Engineer: The target is a predicted nucleotidyltransferase from Gammaproteobacteria, possibly just one domain of it: MSEQDPVLAKIVELGAADGQLDVVWLYGSRAKGAHAESSDYDLAVAFRDAVEPPLERRLRPELLAQQWADSLGLADDMLSIVDINHAPLPLAMAVIRTGRAIWVRSPLRLAREENRITSMWELDYLYHQRHYGVS

The starting binder is a nanobody, numbered sequentially along its chain: QVQLQESGGGLVQAGGSLRLSCAASGRTDSIYDFGWFRQAPGTEREFVAAIDRKTESTYYADSVKGRFTISIDKAKNTVYLQMNSLKPEDTAVYYCAAFGPVTEGGRHNYWGQGTQVTVSS

The two are predicted to dock like this:
Amino acid sequence: MSEQDPVLAKIVELGAADGQLDVVWLYGSRAKGAHAESSDYDLAVAFRDAVEPPLERRLRPELLAQQWADSLGLADDMLSIVDINHAPLPLAMAVIRTGRAIWVRSPLRLAREENRITSMWELDYLYHQRHYGVS
Amino acid sequence: QVQLQESGGGLVQAGGSLRLSCAASGRTDSIYDFGWFRQAPGTEREFVAAIDRKTESTYYADSVKGRFTISIDKAKNTVYLQMNSLKPEDTAVYYCAAFGPVTEGGRHNYWGQGTQVTVSS
Repeated sequence: MSEQDPVLAKIVELGAADGQLDVVWLYGSRAKGAHAESSDYDLAVAFRDAVEPPLERRLRPELLAQQWADSLGLADDMLSIVDINHAPLPLAMAVIRTGRAIWVRSPLRLAREENRITSMWELDYLYHQRHYGVS
Repeated sequence: QVQLQESGGGLVQAGGSLRLSCAASGRTDSIYDFGWFRQAPGTEREFVAAIDRKTESTYYADSVKGRFTISIDKAKNTVYLQMNSLKPEDTAVYYCAAFGPVTEGGRHNYWGQGTQVTVSS
């Protein structure tokens, strides 16, 4: 619960103030309640606007993570941010299934991302069914 | 298991130039990007420049565009930052960073120890 974790409450404030984000999710051990005090903060984000150049696209979540870790007084390995639109599919599925959205500007964007990831997951499953069904 | 070692810092007068080097060793073939960051006392760490290891495309902070150039020598696994037209505001510890892939196991990012650059007026 964000009101009982002062770091998480500040993360929500940082997400709201950024202006480039539609959604922030918490995932990993903290989202499941299986964390220790020393556990890192695993975040995923949906950026409002696309960035086309691959270097700039890869840097965007990294720069955000570094900026937020510095603002929060966290070591660099205590906070990670992934771009939900470019995360490996198993990771994206874990975010929406076992994580939770902790800040949302656009409920429509949240629904679209959950639908997209679920559909891609089901398509990947059907691919495996076709290949595993051959014996 | 990537190690980064910066060198080339020092004292220089405003308007001068310095060239920083970042020697990468270890398992560098999985690294996507290298970057330079800097931090002055009492401030947050600031992005300076990055380079895509494979394509060598570059990206710069607005504050250094036109004055700084990032480059890579792939044969030596060494990243350079050429700093021209230096200003007192460029005074900072400069850090090299290496960015690996995002996997199900998380990130694999690496940082050097830093090299001091001091620009006197």

How does it sit?

Analyst: Every structure and effect on binding here comes from calculation, not experiment. The nanobody lies against a target helix. Binder A50 and Y59 cover target L55 and L59, while framework F37 and F47 meet target L63. Binder D33 and D52 form salt bridges with target R58, and binder R45 with target D76. CDR3 reaches across target E62 to the strand holding I81 and V82. This design is the first incumbent, the best so far, on which each step builds.

Engineer: The first step is D33L+E104Y+R107K. Besides bridging target R58, D33 touches L55. E104 rests against target P90, and R107 pairs with target E62 and hydrogen-bonds to the I81 backbone.

Analyst: It scores below the incumbent. Binder L33 touches target L55, R58 and L59 but cannot form a salt bridge, Y104 finds no steady partner, and K107 switches to target D77. The lost polar links probably outweigh the gains, which include a hydrogen bond from binder H108 to target E62.

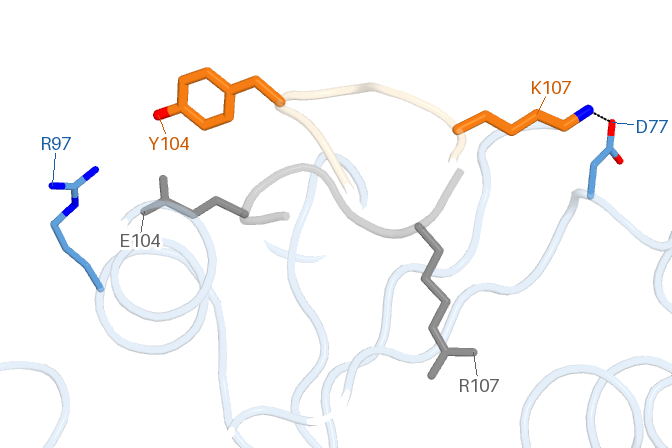
R107K and E104Y near target D77 and R97, with old side chains gray, new ones orange and target residues blue. Throughout, dashed lines are the polar contacts of just the one model drawn; the text follows the consensus of the predictions, so the two can differ.

Engineer: What about D33N+D52E+Y59R? Both aspartates pair with target R58, and Y59 lies over target L55, E56 and L59.

Analyst: The calculation strongly disfavors it and yields no reliable pose, so any explanation is inference. Asparagine removes a charge facing target R58, glutamate lengthens the other partner, and arginine brings charge to a leucine patch.

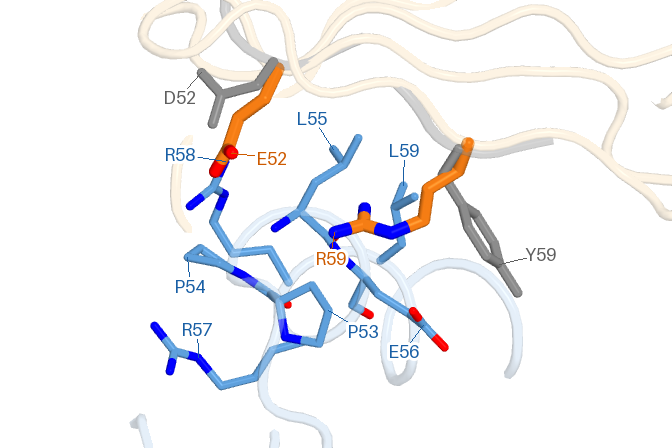
Y59R and D52E overlaid near target L55, E56, R58 and L59.

Engineer: Next is A50M+F99N+R107I. A50 sits against target L55 and L59, F99 against E62, and R107 links to E62 and I81.

Analyst: This scores far below the incumbent, with its placement uncertain. Methionine may crowd the target leucines, while the other substitutions remove an aromatic surface and a salt bridge.

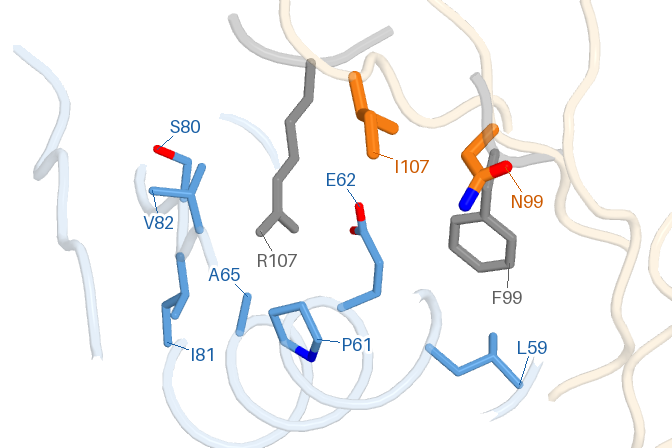
R107I and F99N overlaid near target E62, I81 and V82.

Engineer: And R53A+V102P+N109S? R53 has no steady contact, V102 touches target V82, and N109 hydrogen-bonds to target E62.

Analyst: It is favored by the calculation and becomes the incumbent. Binder P102 touches target V82 and L91, S109 only grazes E62 and D76, and A53 stays clear. Binder H108 now hydrogen-bonds to target E62 and meets S80, and E104 pairs with target K32. Binder R107 loses its bonds to E62 and I81, as does E44 to target S71. Proline may stiffen CDR3 in a useful shape, though no substitution is isolated.

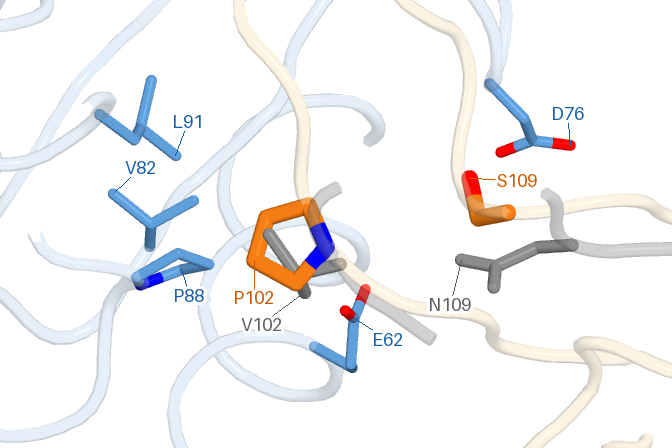
V102P and N109S near target E62, D76, V82 and L91.

Engineer: From there, G100L+T103R+E104L. G100 has no steady partner, T103 skims target L91, and E104 has its salt bridge to target K32.

Analyst: That scores above the incumbent, so all three substitutions carry forward. Binder L104 settles against target L91 and A94, although P102 loses L91. L100 makes no steady contact, and R103 still only skims L91. Covering nonpolar surface may compensate for the lost bridge, but the gain belongs to the set.

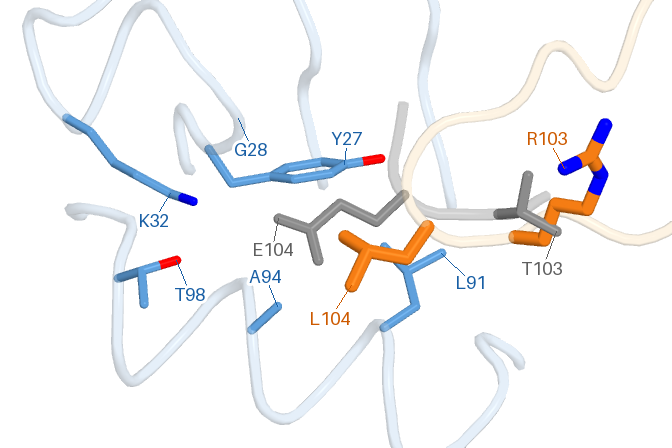
E104L and T103R near target K32, L91 and A94.

Engineer: How does Y32N+K54E+G105D fare? Y32 leans on target R58, and the other two have no steady contacts.

Analyst: It scores about level, and the incumbent stays. Binder N32 still touches target R58, E54 and D105 remain unpartnered, and R107 gains a bridge to target D77. The ring at binder position 32 seems dispensable, and acids without partners bring no apparent benefit.

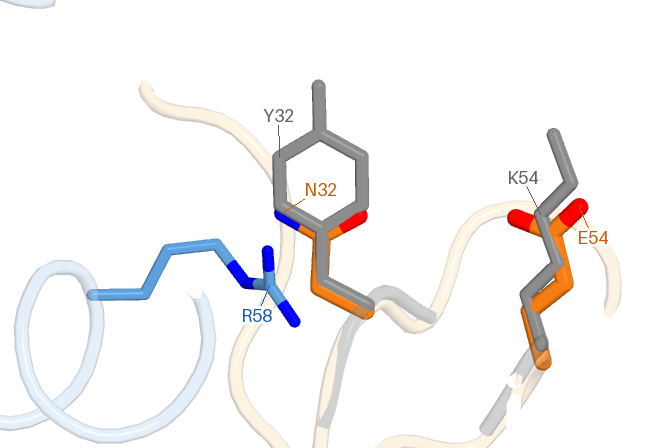
Y32N and K54E with target R58.

Engineer: Now A50W+R107N+S109H. A50 touches target L55 and L59, while R107 only brushes target D77, and S109 target E62.

Analyst: The result is far below the incumbent, without a trustworthy pose. Tryptophan may be too bulky for alanine's space, as methionine may be, but both variants also replace binder R107.

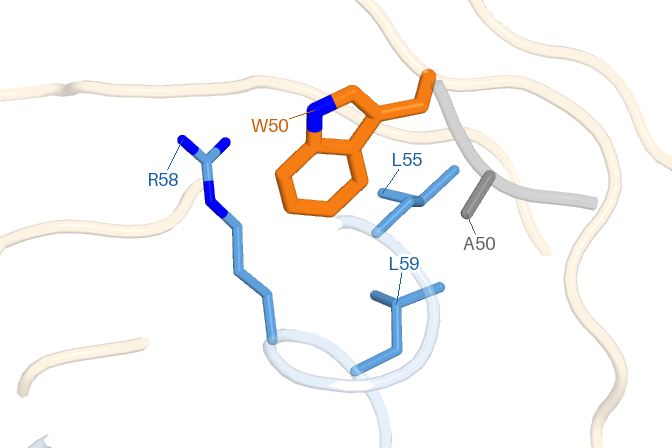
A50W near target L55, R58 and L59.

Engineer: Then S57Y+F99M+R107Y? S57 grazes target L55, F99 now lies against target L59 and E62, and R107 brushes D77.

Analyst: It is heavily disfavored, and the complex cannot be modelled with confidence. Methionine is hydrophobic but lacks phenylalanine's flat, rigid face, which may matter against the helix. Either new tyrosine could also interfere.

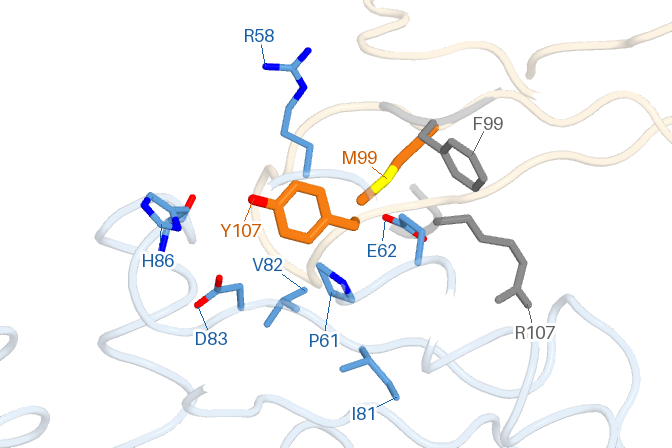
R107Y and F99M overlaid near target R58, E62, I81 and V82.

Engineer: Take D52Y+Y59F+R107A. D52 bridges target R58, Y59 covers target L55, E56 and L59, and R107 lightly touches D77.

Analyst: This lands far below the incumbent, with no dependable placement. Phenylalanine drops only a hydroxyl, so replacing the acid beside target R58 with a bulky ring looks the likelier problem, though losing binder R107 may contribute.

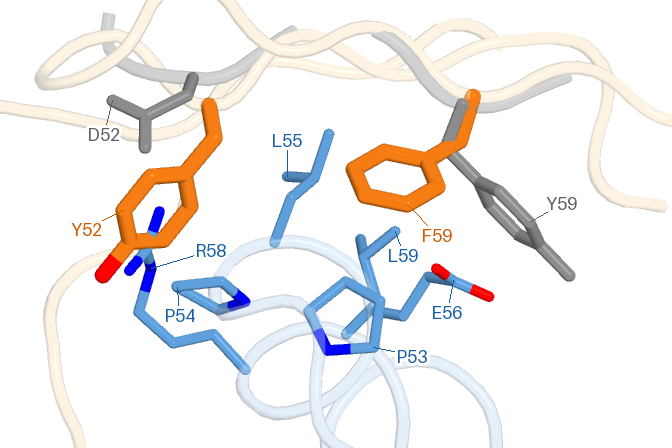
Y59F and D52Y overlaid near target L55, E56, R58 and L59.

Engineer: What of D33Y+R103V+L104F? D33 meets target L55 and R58, R103 skims L91, and L104 rests on L91 and A94.

Analyst: The calculation disfavors it by a wide margin and leaves the pose unresolved. Like leucine and asparagine, tyrosine at binder position 33 cannot balance target R58's charge. Phenylalanine may also fit poorly at 104.

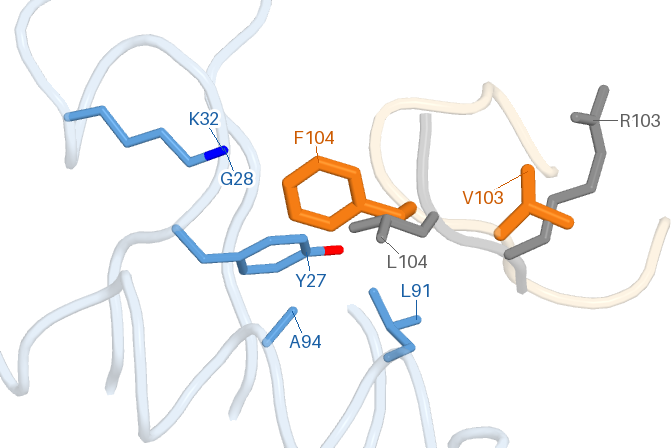
L104F and R103V near target Y27, L91 and A94.

Engineer: Consider I51R+P102V+S109R. I51 has marginal contact with target L55, P102 sits on V82, and S109 brushes E62.

Analyst: It scores far lower, again with an unreliable pose. Position 51 usually points into a nanobody's core, where arginine could disturb the fold. Valine at 102 works in the starting pose, so it seems a weaker suspect.

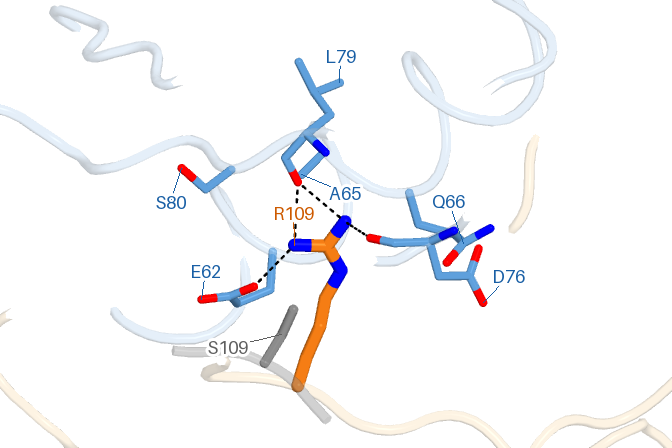
S109R near target E62, Q66, D76 and S80.

Engineer: And F99K+R103V+H108Q? F99 contacts target L59 and E62, R103 skims L91, and H108 hydrogen-bonds to E62 and touches S80.

Analyst: It is strongly disfavored, and no convincing arrangement emerges. Lysine might seem suited to target E62, but it sacrifices the ring against target L59, and glutamine may not reproduce histidine's contacts.

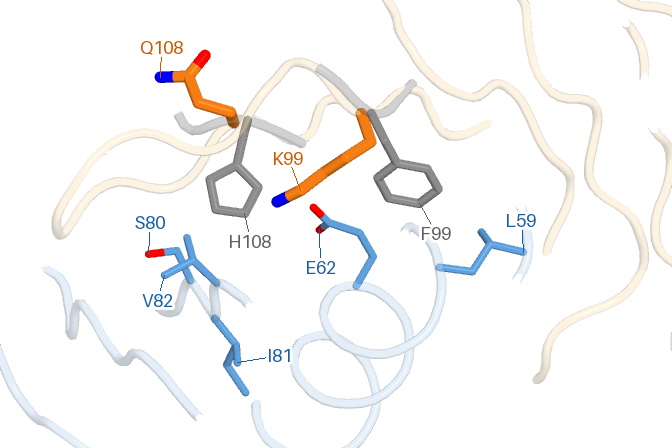
F99K and H108Q overlaid near target L59, E62 and S80.

Engineer: Next, Y32E+R103T+L104E. Y32 touches target R58, R103 grazes L91, and L104 covers L91 and A94.

Analyst: The calculation rates it about the same, so the incumbent stands. Binder E32 touches target R58 without a salt bridge, and T103 grazes L91. E104 regains target K32 while touching L91, which binder P102 also recovers. Position 104 apparently accepts either charge pairing or nonpolar contact, which cautions against crediting leucine alone for the earlier gain.

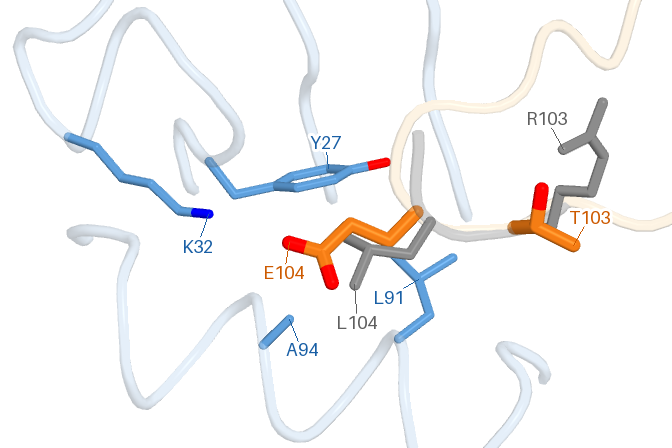
L104E and R103T near target K32, L91 and A94.

Engineer: How about Y32R+F99H+L104I? Y32 leans on target R58, F99 on L59 and E62, and L104 on L91 and A94.

Analyst: That falls far below the incumbent. Binder R32 puts positive charge close to target R58, H99 shifts onto R58, and I104 has no steady contact. Binder F47, Y59 and H108 lose target L59, L55 and S80, respectively. Repulsion plausibly contributes, since neutral and acidic residues are tolerated at position 32.

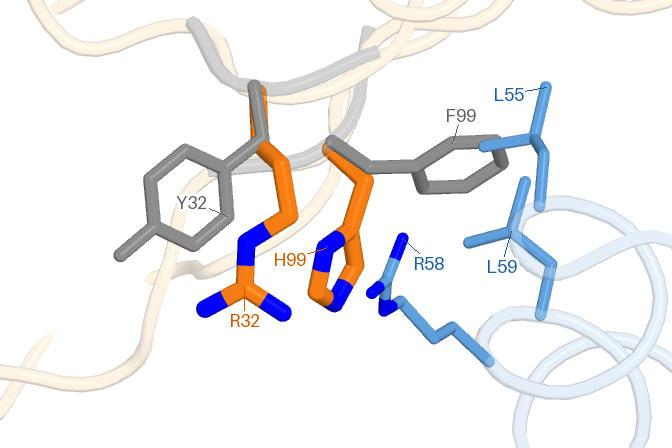
F99H and Y32R overlaid near target L55, R58 and L59.

Engineer: Then I51P+Y59W+R103S. I51 grazes target L55, Y59 spans target L55, E56 and L59, and R103 skims L91.

Analyst: It scores far below the incumbent and adopts a different pose. Binder W59 lies against target E52, P53 and P54, while P51 and S103 lack steady contacts. Proline may distort the strand leading into CDR2, or the larger ring may not fit the leucine patch.

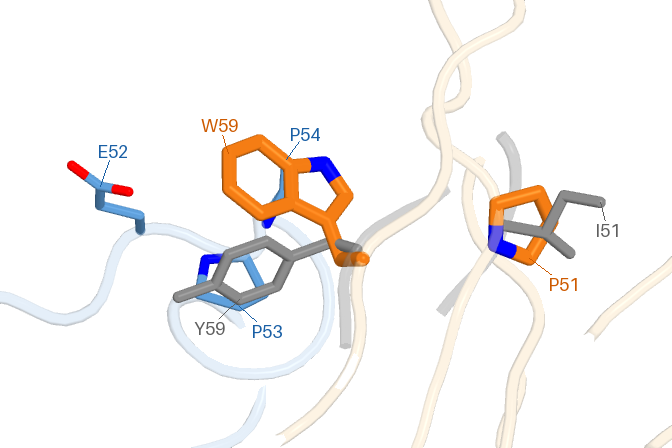
Y59W and I51P overlaid near target E52, P53 and P54.

Engineer: What happens with P102A+L104R+R107L? P102 touches target V82, L104 covers L91 and A94, and R107 brushes D77.

Analyst: The calculation disfavors it sharply. Binder A102 loses its contact, R104 only grazes target P88 and L91, and L107 moves onto target R58 and E62. Binder H108 loses its hydrogen bond, and F47 and A50 lose target L59. A rearranged CDR3 probably unsettles the wider interface.

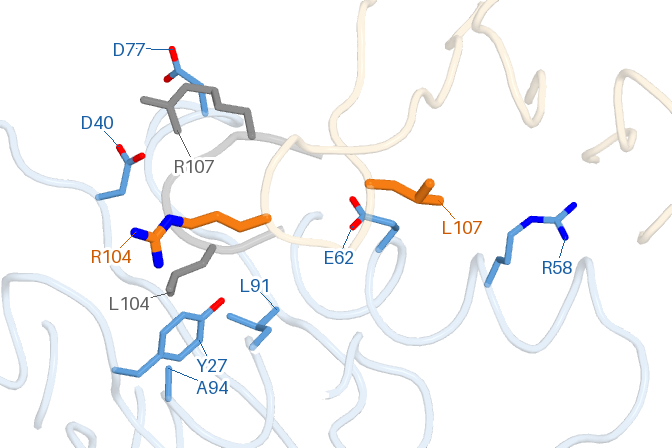
L104R and R107L near target R58, E62, D77 and L91.

Engineer: Which design comes out best overall?

Analyst: The one carrying R53A+G100L+V102P+T103R+E104L+N109S, which scores above the start and has a confidently predicted interface: QVQLQESGGGLVQAGGSLRLSCAASGRTDSIYDFGWFRQAPGTEREFVAAIDAKTESTYYADSVKGRFTISIDKAKNTVYLQMNSLKPEDTAVYYCAAFLPPRLGGRHSYWGQGTQVTVSS

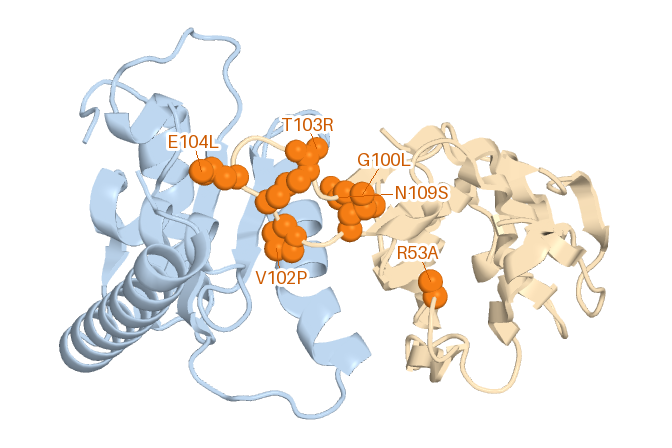
The whole final complex, with the target pale blue, the binder pale orange and side chains that differ from the start as orange spheres.

Engineer: So what does this target want from a binder?

Analyst: The predictions favor nonpolar cover for target L55, L59 and L63, supplied by a small binder A50 and aromatic F37, F47, Y59 and F99. They favor aspartates at binder 33 and 52 for target R58, R45 for target D76, and H108 as a hydrogen-bond partner for target E62. In CDR3, P102 suits target V82, while 104 can be leucine against target L91 and A94 or glutamate reaching target K32.

They disfavor positive charge beside target R58, loss of its acidic partners, bulk at binder 50, and replacement of I51, Y59 or F99. Every variant replacing binder R107 also scores lower, which its slight contact in the final design does not explain. Because substitutions always come in groups, each of these preferences remains an inference.